# Mutating a minibinder against soluble guanylate cyclase 89Db

The target, from the arthropod soluble guanylate cyclase 89Db: MYGMLLESIQHFVQEEYGEEVWSQVLEESGFKNAVFTTHKVYPDILIPKLALACSKFSNSEAKVDDFLRFFGRCFVMFFTHYGYDTLIRASGRYFRDFLNGIDNLHHQIRFSYPKMQSPSFYVESEDIGGARLHYRSKRTGFGYYVIGQLIQIAQQFYGLDLKVTMLTSAENNDDLSESHLIYDLR

The starting 70-residue minibinder: QKYLTFNEILSRFVEAMNEADDDDNEAKFEAVLFAMRSFLELAKSDDPDERYKASIGRLFLISFFEDFFN

Here is the predicted structure of the unmutated complex.
């Protein structure tokens, strides 16, 4: 995991809960006084450790899963901060077009870069009441983080209050290099 | 035109990714950063189709960020 992801977490934890809470979170996670470097690689276990520490020191009712979703939102907000982006819905485009656009772009890139393995979104079904989204990635433990990203994208770019529920993930007993998560989107 | 088009950005991104060695995550990271910054600038374009594509490109890179690296 790159430090750029952790920088997004630091920024929004400090903004929402203050520098003192962030200092406590770092110490509890074993990274007292750490300054995360954008290009440096850090252990993936740090994400759940930071989420747990936030749940302890934030003085809120929020749980670990709530902080994992928050961290997913942090990454979206951090890397769209300078965009001055207009709502995409205001341009006549819908959230379902985003999901299909991501899938189409993924296929376009894989044609020219076949080394890019199994990361995909694809929509199994959609109707007036919602959609079912399949997410494949070589990363594990990012299930609630991805929910946070989807909720933030829907809110920030489409003005939607998206409800996302994680369904039972499909697991391949012989393939430990890929996760397959199924989300119910309302 | 001051901005690289969506297809120019994507082409340069893919070229940089293919040129990087499989274990050269720093080169891949710089390619991802280039694409993210370039799509940010393209989002300021006067062309509404290019602005939309830039937004999709940015959200794609955000959604799959960790999947570009070994």

The site is largely hydrophobic. The binder's third helix lies against target Phe75, Phe79, Phe98, Ile102 and Leu105, with His106 and Arg139 offering polar partners. Its first helix follows the target from Leu105 to Tyr113, while its second meets target Tyr2, Met4 and His39.

All structures and binding changes here come from a computational model, and none is measured. Each round mutates the incumbent, meaning the best design so far, and is judged against it.

## Round 1: methionine 17 to tryptophan, methionine 36 to isoleucine, glycine 57 to isoleucine

Binder Met17 rests on target Tyr113, Met36 lies against target Met4 and Phe79, and Gly57 grazes target Leu105. With all three mutated, predicted binding is weaker, and the starting design remains the incumbent. The variant cannot be placed reliably, so no contacts show which mutation is responsible.

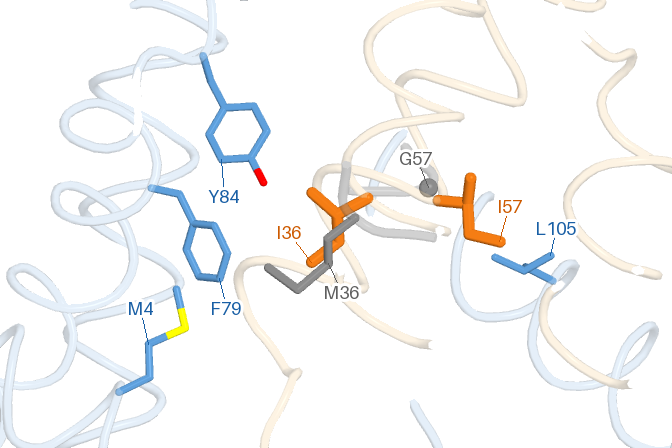
Methionine 36 to isoleucine and glycine 57 to isoleucine near target Met4, Phe79 and Leu105, with old side chains gray, new ones orange and target residues blue. The close-ups each come from a single predicted structure, whose polar contacts are dashed; a bond that most other predictions lack is treated as absent in the text.

## Round 2: glycine 57 to methionine

Here Gly57, just within reach of target Leu105, changes alone. The mutation is predicted to be harmful and is dropped. No dependable structure emerges, but both this result and the earlier isoleucine would fit a spot with little room for a bulky side chain.

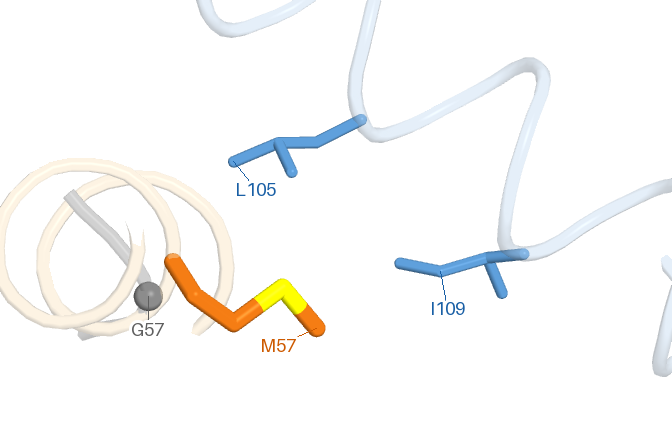
Glycine 57 to methionine beside target Leu105 and Ile109.

## Round 3: aspartate 49 to glutamate

Binder Asp49, early in the third helix, only brushes target Arg93. Lengthening it is predicted to be harmless but brings no gain, so the incumbent stands. Glu49 forms a salt bridge with that arginine, which may be worth little where water competes for both charges.

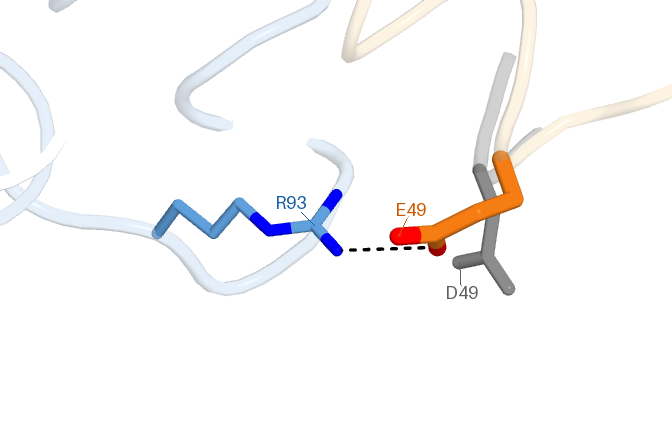
Aspartate 49 to glutamate beside target Arg93.

## Round 4: phenylalanine 64 to tryptophan

Binder Phe64 sits among target Ile102, Pro119, Ser120, Phe121 and Tyr135. Predicted binding is weaker with tryptophan, so phenylalanine stays. The larger ring keeps those neighbors except Ser120, while binder Tyr52 loses target Ile88 and binder Asp67 loses a backbone hydrogen bond to target Lys138. The extra bulk may nudge the whole helix.

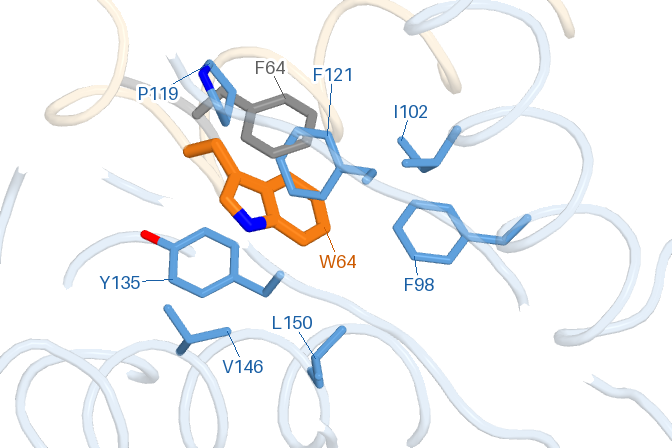
Phenylalanine 64 to tryptophan among target Ile102, Pro119, Phe121 and Tyr135.

## Round 5: phenylalanine 60 to asparagine

Midway along the third helix, Phe60 nestles against target Ile102, Leu105, His106, Ile109 and Met116. Asparagine is predicted to be very harmful and is rejected. The model finds no convincing arrangement for the complex, plausibly because a small polar amide cannot fill the greasy space the ring leaves.

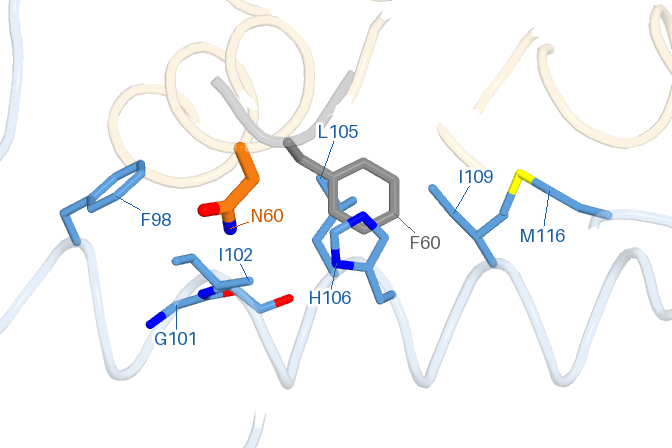
Phenylalanine 60 to asparagine among target Ile102, Leu105, His106 and Ile109.

## Round 6: phenylalanine 65 to tyrosine

Binder Phe65 touches target Tyr2, Met4 and Phe75. Adding a hydroxyl makes predicted binding weaker, and the incumbent holds. Both Tyr65 and binder Leu33 lose target Met4, and binder Glu66 loses target Leu5, suggesting that the polar group disturbs a snug hydrophobic cluster.

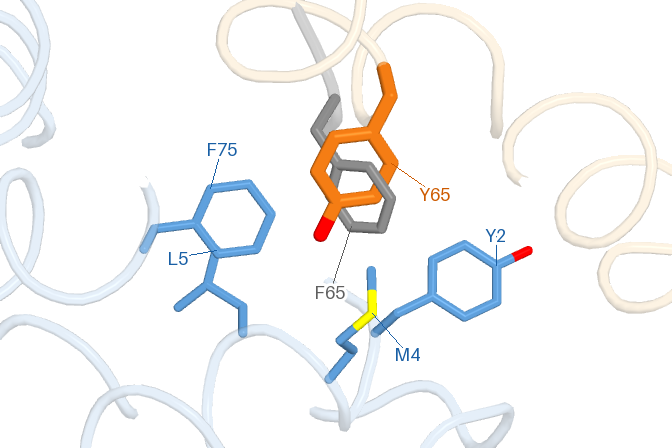
Phenylalanine 65 to tyrosine near target Tyr2, Met4, Leu5 and Phe75.

## Round 7: leucine 10 to arginine, phenylalanine 29 to tyrosine, isoleucine 62 to tryptophan

Binder Leu10 meets target Leu105, Gln108 and Ile109; Phe29 meets target Tyr2, Met4, Thr38 and His39; and Ile62 meets target Phe75, Val76 and Phe79. Predicted binding is far weaker for the combination, which is discarded. Its placement is uncertain. Burying a charge or crowding the third helix could be the cause, but no mutation can be singled out.

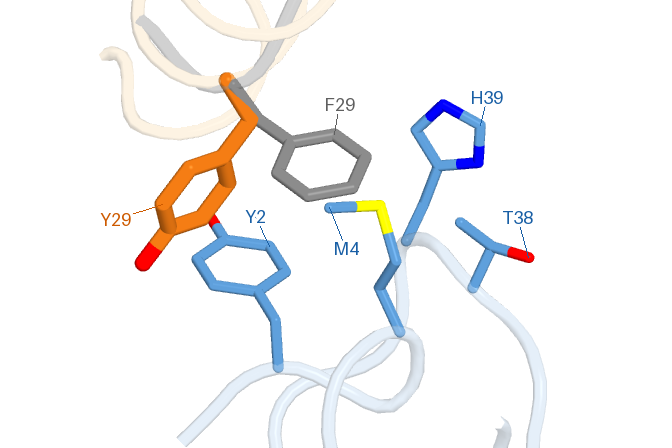
Phenylalanine 29 to tyrosine near target Tyr2, Met4, Thr38 and His39, with the variant overlaid on the incumbent's pose.

## Round 8: phenylalanine 60 to tyrosine

This mutation adds a hydroxyl to the binder ring lying against target Ile102, Leu105, His106, Ile109 and Met116. Predicted binding is stronger, and the variant becomes the incumbent. Tyr60 gives up Met116, keeps the other contacts and hydrogen bonds to target His106. Set beside asparagine, this suggests that polarity pays here when a ring preserves the packing and carries the polar group to a partner.

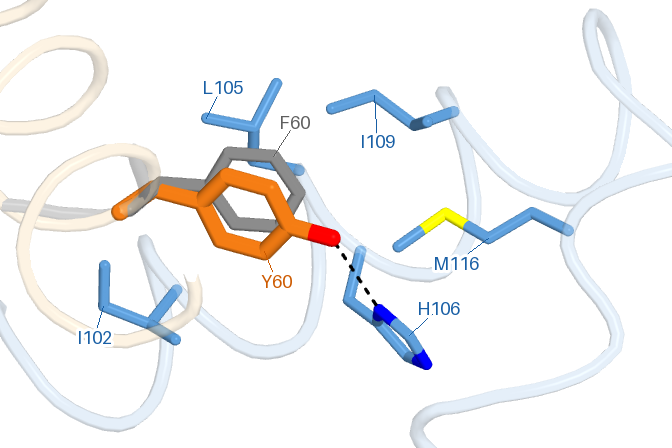
Phenylalanine 60 to tyrosine among target Ile102, Leu105, His106 and Ile109.

## Round 9: glutamate 66 to aspartate

Binder Glu66 contacts target Met1 and Leu5, hydrogen bonds to the backbone of target Tyr2 and forms a salt bridge with target Arg139. Shortening it is predicted to be harmful, so glutamate stays. Asp66 retains these interactions but sits close to target Asp44, making charge repulsion a likely cost. Binder Arg58 also loses its hydrogen bond to the backbone of target Phe79.

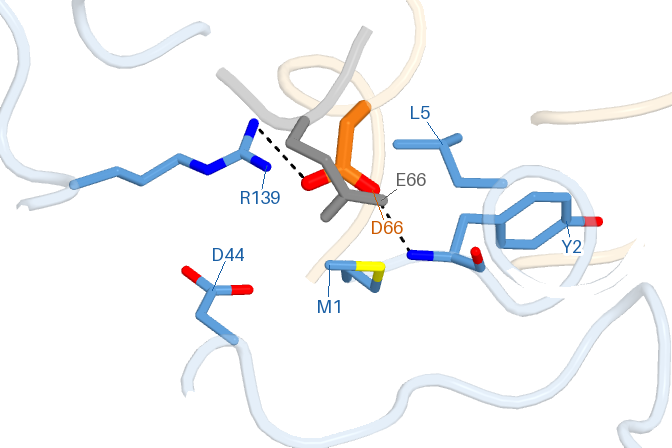
Glutamate 66 to aspartate near target Met1, Tyr2, Asp44 and Arg139.

## Round 10: alanine 43 to leucine

Late in the second helix, Ala43 scarcely reaches target Leu87. Leucine is predicted to be helpful and joins Tyr60 in the incumbent. It settles against target Tyr84, and the added hydrophobic contact probably outweighs losses elsewhere, including that between binder Arg51 and target Leu87.

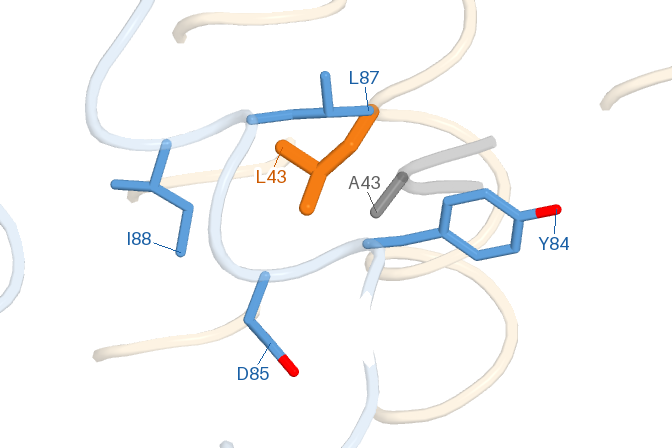
Alanine 43 to leucine near target Tyr84, Leu87 and Ile88.

## Round 11: leucine 10 to phenylalanine, leucine 33 to tyrosine, methionine 36 to isoleucine

In the incumbent, Leu10 touches target Leu105 and Ile109, Leu33 touches target Met4, and Met36 touches target Phe79. Together the mutations are predicted to be very harmful, and none is kept. Phe10 and Tyr33 reach additional residues, but Ile36 nearly loses target Phe79, and binder Phe6, Phe29 and Phe65 all shed contacts. Bigger rings may disrupt the surrounding fit, although the individual effects cannot be separated.

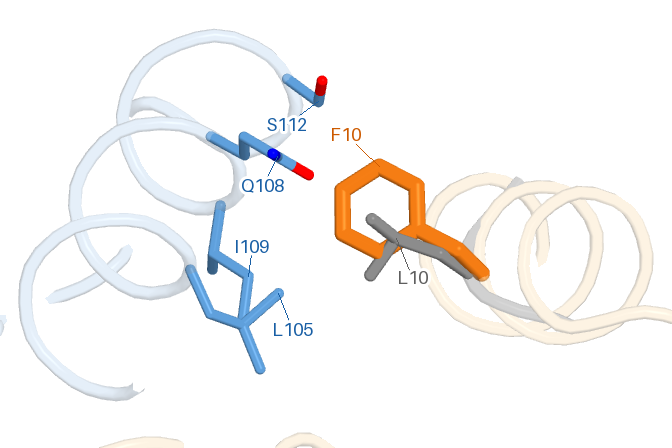
Leucine 10 to phenylalanine beside target Leu105, Gln108, Ile109 and Ser112.

## Round 12: phenylalanine 29 to leucine

From the second helix, Phe29 spans target Tyr2, Met4, Thr38 and His39. With leucine, predicted binding is weaker and the incumbent is unchanged. Leu29 holds only Tyr2 and His39, so it seems too small to cover this patch.

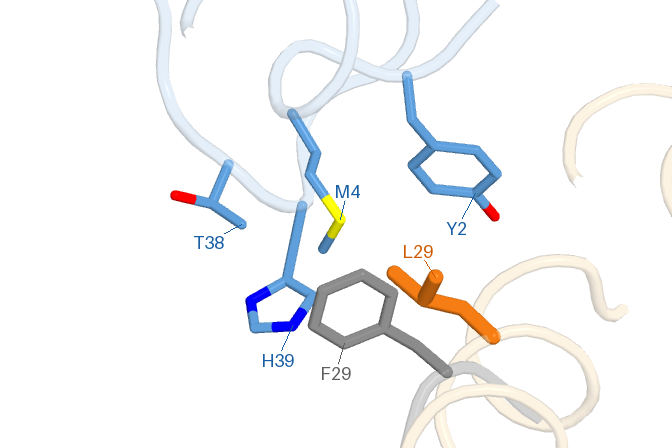
Phenylalanine 29 to leucine near target Tyr2, Met4, Thr38 and His39.

## Round 13: isoleucine 62 to leucine

Binder Ile62, lodged against target Phe75, Val76 and Phe79, is swapped for its isomer. Predicted binding is much weaker, so isoleucine remains. Leu62 loses target Val76, and binder Phe65 loses target Tyr2. The position of the branch apparently matters, though these modest changes hardly explain so large an effect.

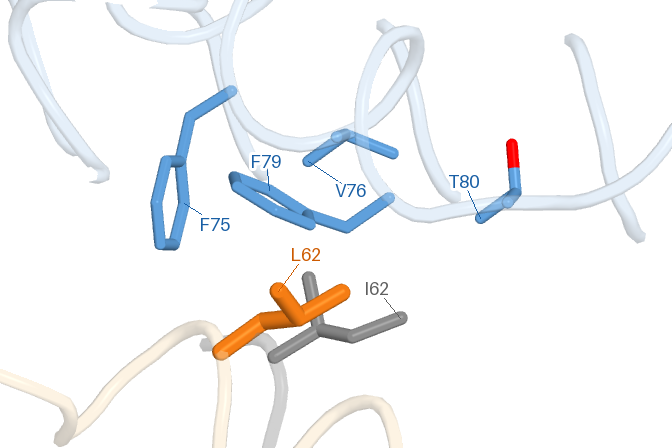
Isoleucine 62 to leucine beside target Phe75, Val76 and Phe79.

## Round 14: phenylalanine 29 to lysine

A flexible, charged chain replaces the binder ring covering target Tyr2, Met4, Thr38 and His39. The mutation is predicted to be harmful and is set aside. Lys29 merely skims His39, and the binder shifts, gaining contacts with target Ile109 and Met116 while its Asn25 leaves target Tyr2. As with leucine, losing the ring's broad surface is the likely problem.

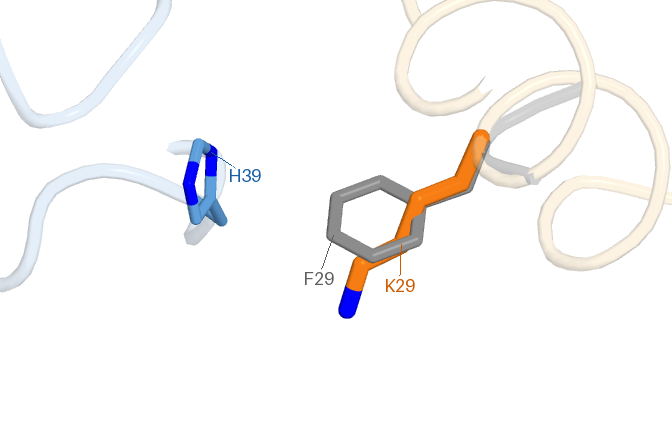
Phenylalanine 29 to lysine near target His39, with the old binder overlaid on the new pose.

## Round 15: arginine 58 to tyrosine, serine 63 to leucine, aspartate 67 to serine

On the third helix, Arg58 hydrogen bonds to the backbone of target Phe79, and Ser63 lightly touches target Gln149 and Ile153. Binder Asp67 rests on target Pro119 and pairs with target Arg139. Predicted binding is stronger, and all three mutations carry forward.

Tyr58 keeps the backbone bond and adds target Ile88. Leu63 fits among target Phe98, Ile102, Gln149 and Ile153, while Ser67 gives up the salt bridge and makes little contact. Better hydrophobic filling is a reasonable explanation, but the credit belongs to the set.

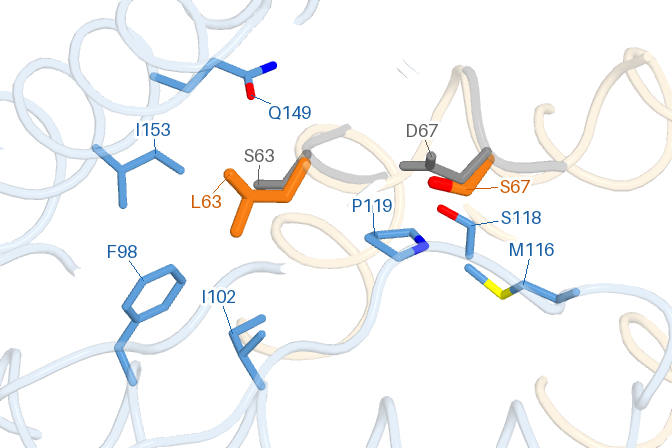
Aspartate 67 to serine and serine 63 to leucine near target Phe98, Ile102, Pro119, Gln149 and Ile153.

## What this target wants

The best design carries Leu43, Tyr58, Tyr60, Leu63 and Ser67. Its interface is modelled with confidence, and its predicted binding is far stronger than the starting design's.

Its sequence: QKYLTFNEILSRFVEAMNEADDDDNEAKFEAVLFAMRSFLELLKSDDPDERYKASIGYLYLILFFESFFN

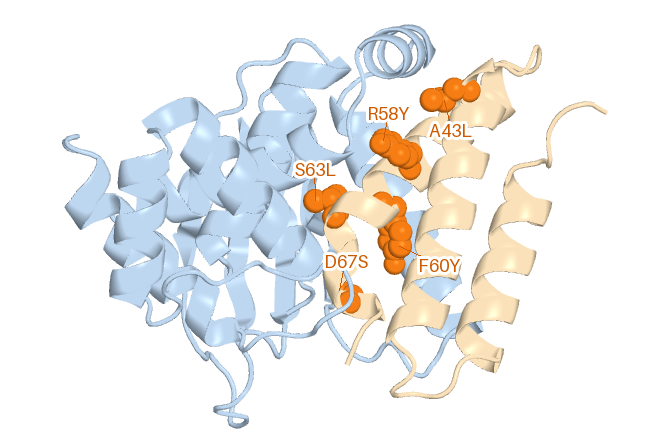
The final complex, with the target pale blue, the binder pale orange and side chains that differ from the start as orange spheres.

The predictions favor a closely fitted third helix on the binder: tyrosine at 60 to reach target His106, isoleucine at 62, phenylalanines at 64 and 65, and glutamate at 66 facing target Arg139. Tyr58, Leu63 and Ser67 are favored as a group. On the second helix, the preference is for a broad ring at 29 and leucine at 43, which ends up against target Leu87 and Ile88.

They argue against bulk at binder positions 57 and 64, a hydroxyl at 65, different branching at 62, a shorter acid at 66, and removing the rings at 29 or 60. Added size or polarity seems to help where there is space or a partner for it and the neighboring packing largely survives.